Side-chain replacements in a minibinder against LolB

The target is the outer-membrane lipoprotein LolB from Burkholderiales.

Target sequence: MPSNPARRTPTMAWPAALPLLAALLAGCATPPPPAGEGAEPAWSGRLALLVQAEPPQRASVAFDLRGRPQRGELLLSGPLGQTLAQVRWDEAGAWLQRPDGTAERHPDMAALTEALTGAALPLAALFDWLDGRPTEVAGWKLLDLDAAAGRLHARRHAPAPLVDLRVAWQPGRP

Starting binder sequence: PFEARVIEILTRLYEREAARVFDRAEARRAARGGEDSDADFDELFAAYDRYKAKMYRRYDYLLANA

Predicted starting complex, target first:
């Protein structure tokens, strides 16, 4: 394990590793996937999350999501395009990296989303909802889903605390 | 450097404004007896877009006058 976070000191391949990852996440150099290959689904948009704990937790961020419930990547960005968090997951676990160099490993995305937001989020259902499939999740109500318009409003009533999730994205776009 | 500090300051101002937009939306919902509204959904994200555009103009101004 490197002894220093990439943000405070040069990393293991300092000039190449972090700038290359950032450039790839910005999407400026990535060609479209080849036709006929199992291209991974991708969505970009904004999300708003309210967790009615004490004190309340509120997040309003841009997101870039790609992959599938079993393996994927989520980038959260602030209003000036600054990276707030990068999340990756696969069958082995989930990883969160923050711009201050903090890195966390979690056993799965439910654990990661609970640590990040105060409430475990239903990742597989989120993929379904973004695809326009109104999958039922215990404790959640799907209050609005219009994938053609790129809008989602879901609310968790149980367990406490109450969670309110709103997502807006660009439907039918790359 | 100076650019990163400007981004940090503007990010904190955005977070405060976002919290106010959330609070106003919740207050309107409560005033309707807890009913959700498409208008509140739309305004939440429209307010975000307006504030984001304002933040970019402030950022450009601060850098141009540094």
């Amino acid at each position: 394990m490197p002894s220093n976070p990439a943000r405070r000191t040069p990393t293991m391949a300092w000039p190449a590793a972090l700038p290359l990852l950032a450039a790839l996440l910005a999407g400026c150099a990535t060609p479209p996937p080849p036709a006929g290959e199992g291209a991974e689904p991708a969505w970009s948009g904004r999300l708003a999350l309210l967790v009615q704990a004490e004190p309340p937790q509120r997040a309003s961020v841009a997101f870039d999501l790609r992959g599938r419930p079993q393996r994927g990547e989520l980038l959260l960005s602030g209003p000036l395009g600054q990276t707030l968090a990068q999340v990756r997951w696969d069958e082995a676990g989930a990883w969160l990296q923050r711009p201050d160099g903090t890195a966390e490993r979690h056993p799965d995305m439910a654990a990661l989303t609970e640590a990040l937001t105060g409430a475990a989020l239903p990742l597989a259902a989120l993929f379904d909802w973004l695809d326009g499939r109104p999958t039922e999740v215990a404790g959640w109500k799907l209050l609005d889903l219009d994938a053609a318009a790129g809008r989602l409003h879901a609310r968790r009533h149980a367990p406490a605390p109450l969670v309110d999730l709103r997502v807006a994205w660009q439907p039918g776009r790359p | 450097p100076f650019e990163a500090r400007v981004i940090e300051i503007l990010t904190r101002l955005y977070e405060r404004e976002a919290a106010r937009v959330f609070d106003r939306a919740e207050a309107r919902r409560a005033a309707r007896g807890g009913e959700d509204s498409d208008a509140d959904f739309d305004e939440l994200f429209a307010a975000y877009d307006r504030y984001k555009a304002k933040m970019y103009r402030r950022y450009d101004y601060l850098l141009a006058n540094a």

Every complex described here is a computer model, and every binding outcome is a prediction drawn from such models, not a measurement.

The first variant combines Y48M and Y56R in the binder's second helix. Tyr48 lies against the target's Arg46 and Ser60, while Tyr56 contacts the target's Leu80 and hydrogen-bonds to its backbone. Predicted affinity is much higher, and both replacements are kept. Arg56 preserves the hydrogen bond, whereas Met48 only grazes Ser60. Flexible side chains may fit here more easily than rings, but neither replacement can be credited alone.

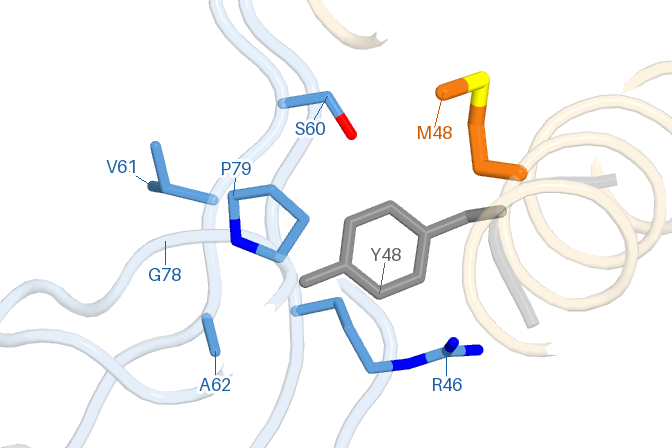
Y48M near target Arg46, Ser60 and Val61, with the old side chain gray, the new one orange and target residues blue. Each close-up shows one of several predicted models, with close polar atoms joined by dashes; the text follows the consensus of the predictions, so the two can differ.

In the first helix, F22I replaces a ring that rests on the target's Ala48, Arg58 and Ala59. Computed binding goes up sharply, making this the best design so far. Ile22 exchanges Ala59 for the target's Leu50, and binder Glu26 gains a salt bridge to target Arg166. A branched hydrophobic residue seems to suit these strands, though the gain may be partly indirect.

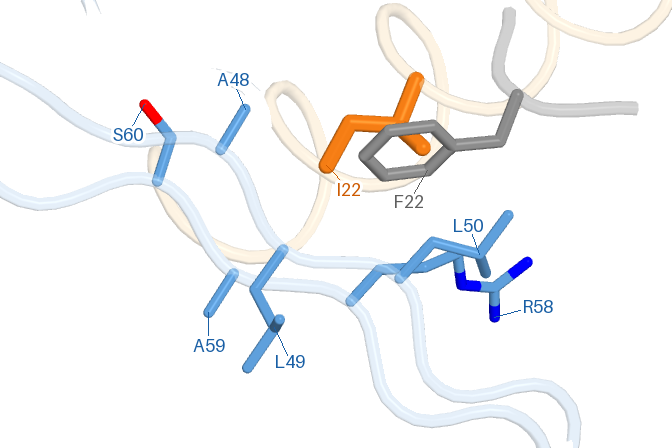
F22I beside target Ala48, Leu50, Arg58 and Ala59.

The next variant carries A18M, I22F, A25I and D38P. In the first helix, Ala18 and Ala25 just reach target Ser60 and Arg166, respectively, and Ile22 touches target Ala48, Leu50 and Arg58. In the second, Asp38 pairs with target Arg151 but sits near the like-charged Asp144. The variant ranks better, and all four replacements carry forward. Met18 settles against Ser60, Phe22 adds target Leu49 and Ala59, and Ile25 and Pro38 make only glancing contact. Fuller packing and less repulsion may both help, so the result does not show that phenylalanine itself beats isoleucine.

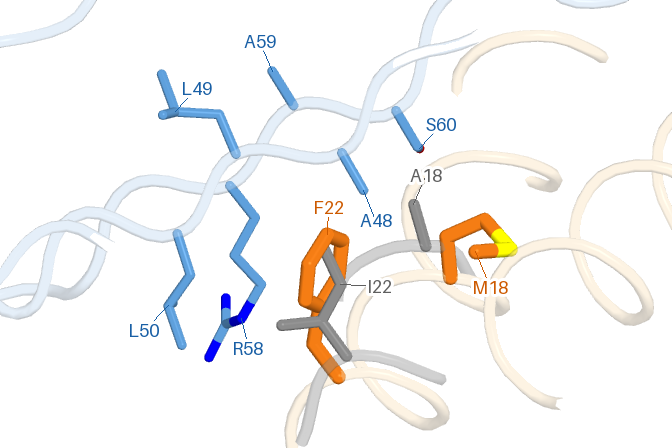
I22F and A18M with target Ala48, Leu49, Leu50, Arg58, Ala59 and Ser60.

I7R, F22L, D23R and E26L all alter the first helix. Ile7 touches target Leu80 and Gln82, Phe22 covers the patch around target Leu50, Asp23 pairs with target Arg58, and Glu26 hydrogen-bonds to target Gln52. Predicted affinity is far lower. Leu22 reaches only Arg58, and both the salt bridge and the hydrogen bond disappear, suggesting a combined cost in packing and polar pairing.

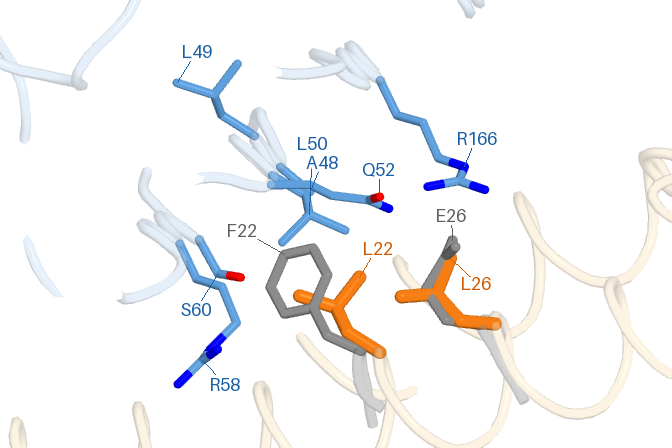
F22L and E26L near target Leu50, Gln52 and Arg58.

R29Y replaces a first-helix arginine close to another positive residue, the target's Arg155. Computed binding is essentially unchanged, and the replacement is not kept. Tyr29 lies against target Leu143 and Arg155, but binder Asp36 loses its salt bridge to Arg155, so gain and loss may cancel.

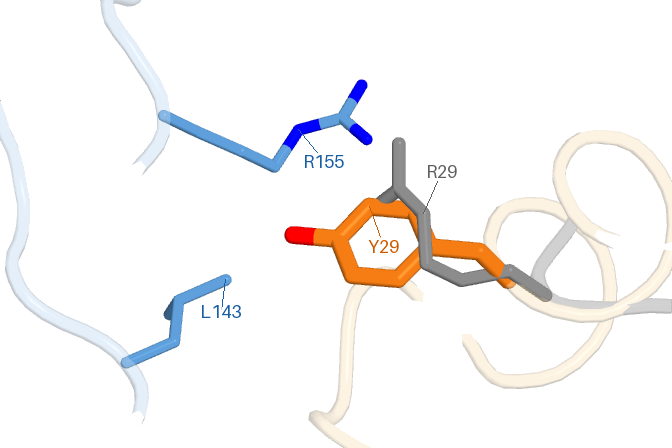
R29Y beside target Leu143 and Arg155, with the old binder laid onto the new pose.

T11Y and K52E change one residue in each helix. Both originals touch target Pro79, and Thr11 also hydrogen-bonds to target Gln82. The variant ranks about level with the best design so far, which stays. Tyr11 reaches target Leu84 and Glu52 pairs with target Arg46, perhaps offsetting the loss of the Gln82 bond and of contacts from binder Ile7 and Leu10 to target Leu80.

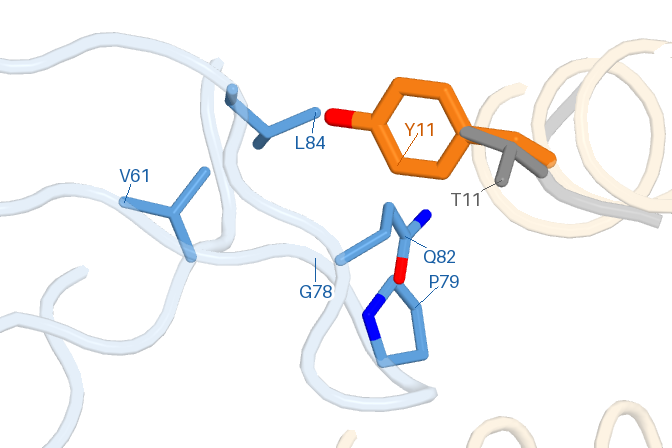
T11Y among target Pro79, Gln82 and Leu84.

Another variant brings together Y14R, R29N, D36N and F45Y. Binder Tyr14 touches target Pro79 and bonds to the backbone of target Ser60. Binder Arg29 lies near target Arg155, with which the binder's loop residue Asp36 pairs. Phe45, in the second helix, spans the target strands from Arg46 to Ala48 and Arg166 to Ala168. Computed binding goes down steeply. The binder shifts, Tyr45 touches only target Arg151 and Ala168, and the first helix loses contacts with target Pro79 and Leu80. Disturbing two aromatic anchors together is a plausible cause.

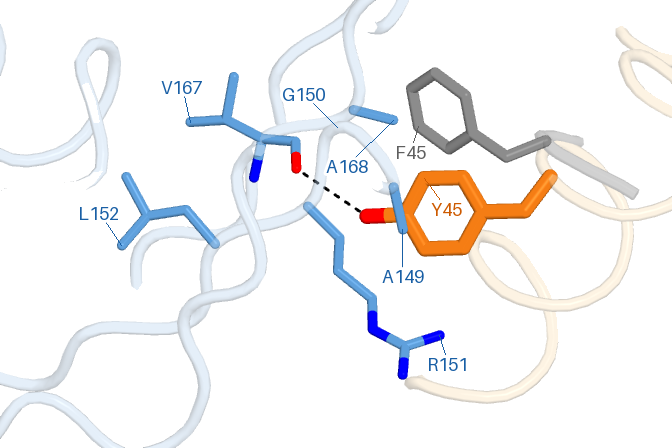
F45Y near target Arg151, Val167 and Ala168, with the old binder laid onto the new pose.

E3R and L44V replace the binder's Glu3, which has no lasting target contact, and Leu44, which meets target Ala48 and Arg166. Predicted affinity holds about steady, and neither is retained. Arg3 also finds no partner, and Val44 keeps Arg166, suggesting that leucine's extra reach is dispensable.

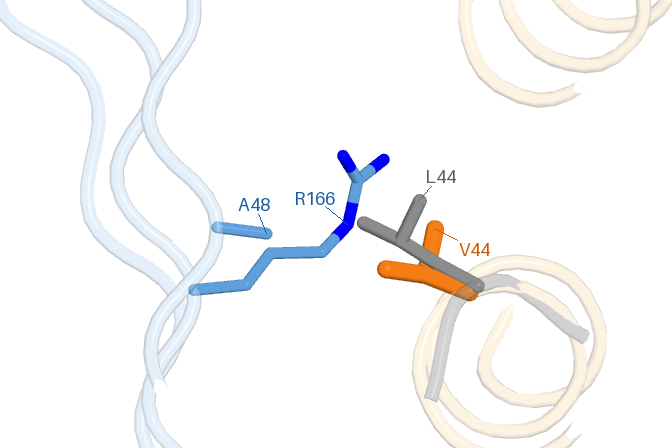
L44V with target Ala48 and Arg166.

F22M, F41E, F45H and R56E come as a set. The binder's three phenylalanines cover the target strands, with Phe41 against Arg151 and Arg166 to Ala168, while binder Arg56 bonds to the backbone of target Leu80. The set is predicted to diminish binding. Glu41 forms a salt bridge with Arg166, but Met22 and His45 cover much less surface, and Glu56 lacks the backbone bond. The new charge pair apparently cannot repay those losses.

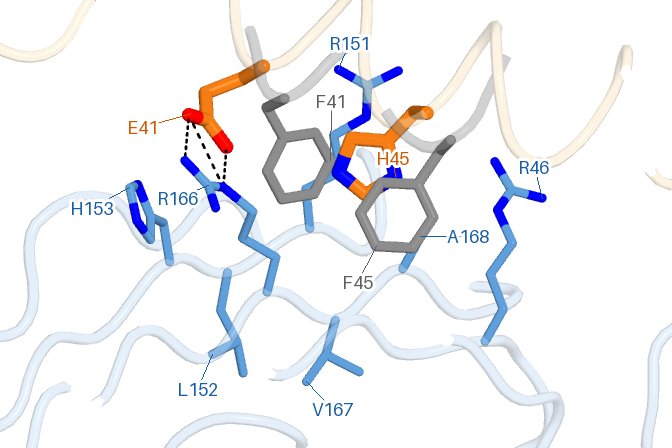
F45H and F41E facing target Arg46, Arg151, His153, Arg166 and Ala168.

F45M alone replaces the binder ring that spans the target's Arg46 and Arg166 strands. The ranking hardly moves, and Phe45 stays. Met45 keeps the backbone hydrogen bond to Arg46 and most of the packing, though not that with target Leu47 and Ala48. Hydrophobic coverage therefore seems to matter more here than aromaticity.

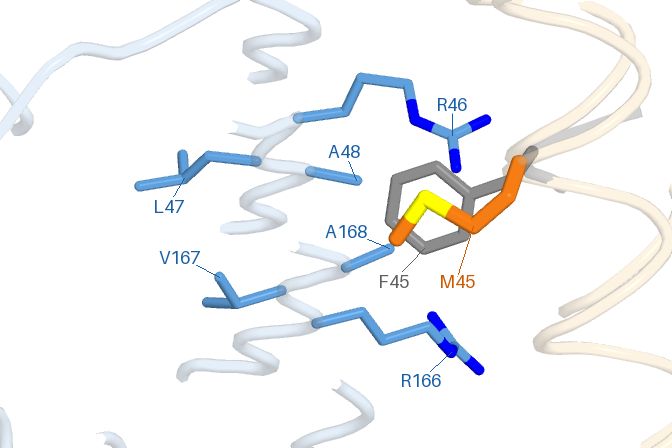
F45M against target Arg46 to Ala48 and Arg166 to Ala168.

Late in the second helix, Y59L replaces a tyrosine that leans on target Leu80. Computed binding is much the same, so the tyrosine remains. Leu59 makes the same contact, which implies that neither the ring nor its hydroxyl is required.

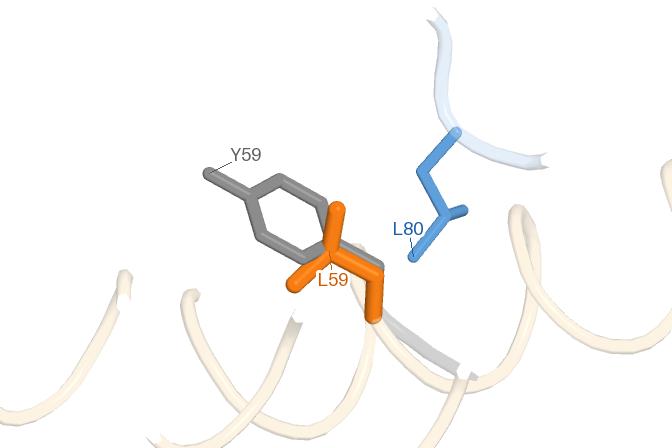
Y59L next to target Leu80.

The following variant contains R29K, F45W, D49E and K52Y. Beforehand, binder Arg29 sits near target Arg155, Phe45 spans the strands, Asp49 pairs with target Arg46, and Lys52 touches target Pro79. Predicted affinity is lower. Glu49 loses the salt bridge, and Trp45 keeps the packing but not the backbone bond to Arg46. Yet Lys29 pairs with target Asp164 and Tyr52 bonds to the backbone of target Ala62, so the contacts do not clearly explain the decline.

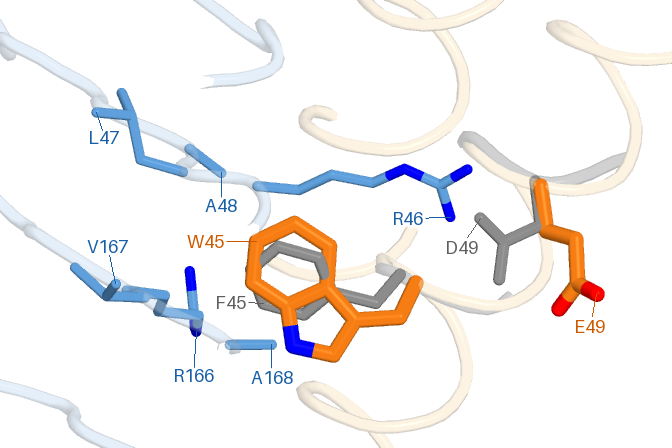
F45W and D49E near target Arg46, Ala48, Arg166 and Ala168.

D49P puts proline in the second helix, in place of the aspartate paired with target Arg46. This variant ranks about the same and is not adopted. Pro49 scarcely reaches Arg46, so that salt bridge appears to contribute little. Proline usually strains a helix, but no net penalty is evident here.

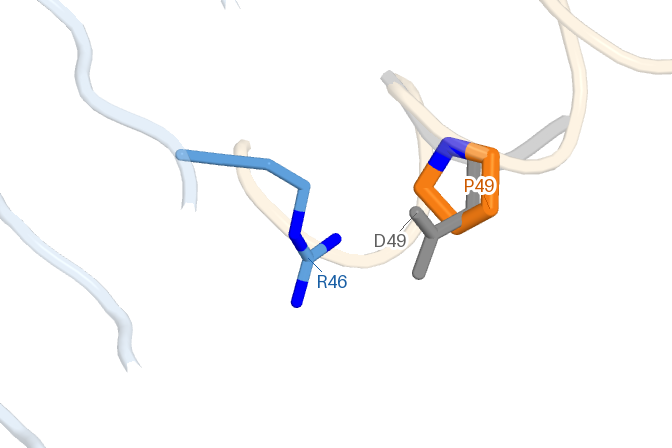
D49P beside target Arg46.

F22W and F45E replace the binder rings lying over target Leu50 and Val167, respectively. Computed binding goes down. Trp22 retains most contacts and hydrogen-bonds to target Ser60, whereas Glu45 trades broad packing for a salt bridge to target Arg46. Lost hydrophobic coverage at binder position 45 is the likelier cause, although the two effects are not separated.

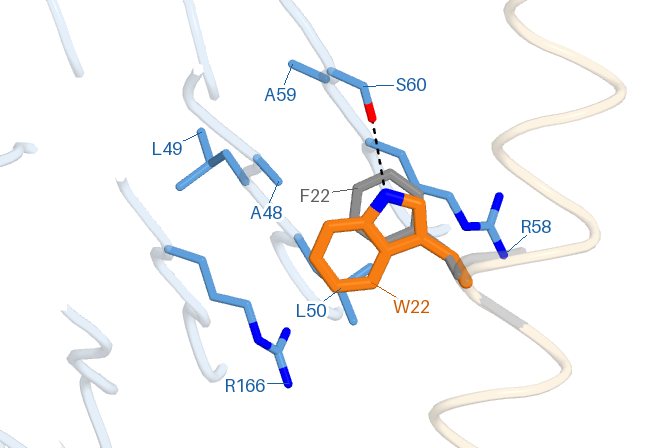
F22W over target Ala48, Leu50, Arg58 and Ser60.

A4E, L13E, D23E and A46D make the binder more acidic. Of the original residues, only Asp23 steadily engages the target, pairing with its Arg58. There is no appreciable change in predicted affinity, and the set is left behind. Glu23 maintains the salt bridge, and the others remain without target partners, which probably explains the tolerance.

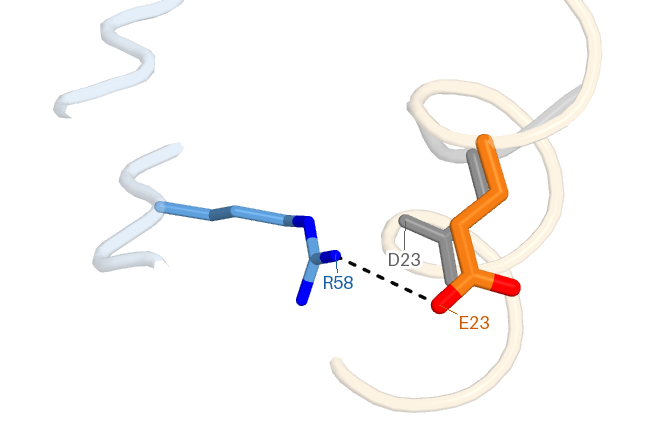
D23E with target Arg58.

F41Q, F45Y, M48I and M55L all fall in the second helix. Phe41 and Phe45 share the target's Arg166 strand, Met48 touches target Arg46, Ser60 and Val61, and Met55 meets target Leu80. The combination ranks worse. Gln41 and Tyr45 hydrogen-bond to the target backbone and Leu55 adds target Pro79, but the packing of Phe41 is gone and Ile48 makes little contact. Polar groups must shed water to form such bonds, which may make them poor substitutes for hydrophobic contact.

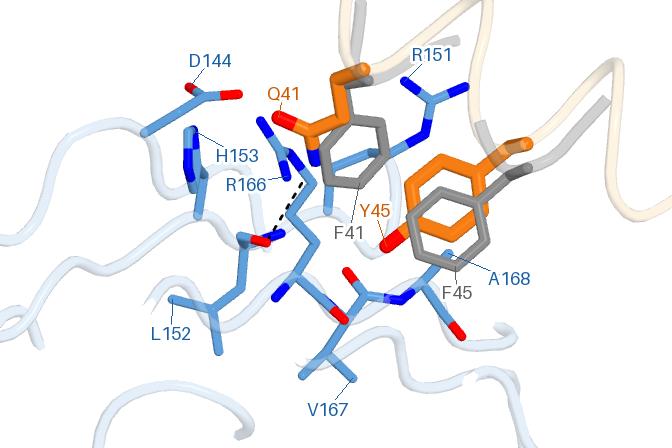
F45Y and F41Q near target Arg151, Leu152 and Arg166 to Ala168.

A further variant combines I7S, L10F, F22E and D36Y. Binder Ile7 and Leu10 touch target Leu80, Phe22 covers the patch around target Leu50, and Asp36 pairs with target Arg155. These replacements are predicted to diminish binding. The binder moves, and although Phe10 keeps Leu80 and Tyr36 reaches Leu50, Ser7 loses Leu80 and Glu22 touches only target Arg58. Polar side chains probably serve these two hydrophobic sites poorly.

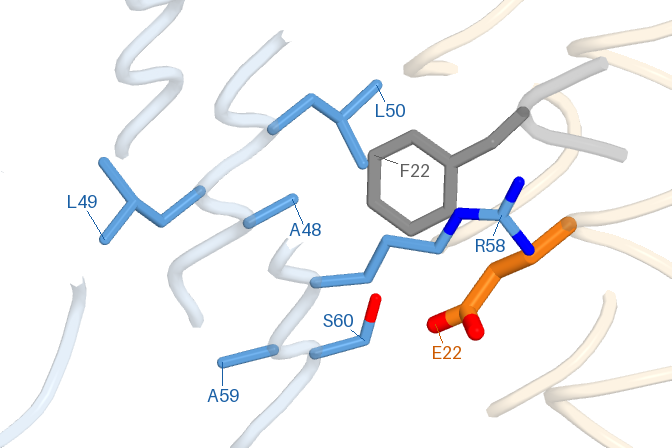
F22E near target Ala48, Leu50, Arg58 and Ala59.

The best design overall is the third variant, whose predicted affinity is far higher than that of the start. It carries A18M, A25I, D38P, Y48M and Y56R, with phenylalanine restored at position 22.

Final binder sequence: PFEARVIEILTRLYEREMARVFDRIEARRAARGGEDSPADFDELFAAMDRYKAKMRRRYDYLLANA

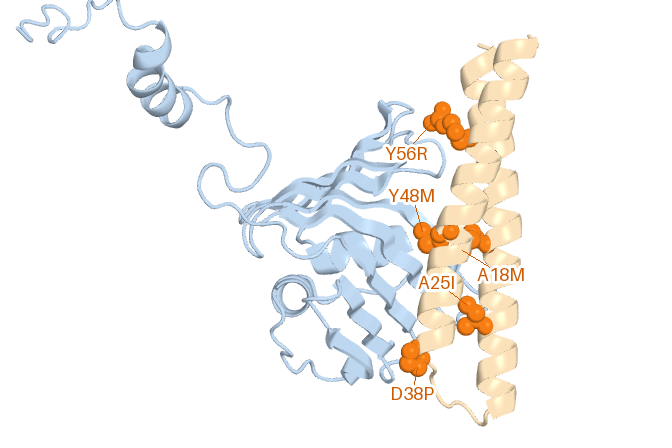
The whole final complex, with the target pale blue, the binder pale orange and side chains that differ from the start as orange spheres.

The predictions favor a binder that covers LolB's strands with hydrophobic side chains at positions 22, 41 and 45. Position 22 accepts phenylalanine or isoleucine, with isoleucine well ahead in the only direct comparison. Position 41 is phenylalanine in all the leading designs, and position 45 takes phenylalanine or methionine. In the best model, binder Met18 and Met48 meet target Ser60, while binder Ile7, Leu10, Met55 and Tyr59 gather around target Leu80, where leucine can stand in for the tyrosine. Binder Tyr14 and Arg56 bond to the target backbone, and either acidic residue at position 23 pairs with target Arg58.

The predictions disfavor giving up this hydrophobic coverage for new salt bridges or hydrogen bonds. Every variant with a charged or hydrogen-bonding side chain at position 22, 41 or 45 ranks worse, as do those with leucine or methionine at 22, although each carries other replacements too. Changes away from the interface, or to the charges at binder positions 29 and 49 individually, leave computed binding about where it was.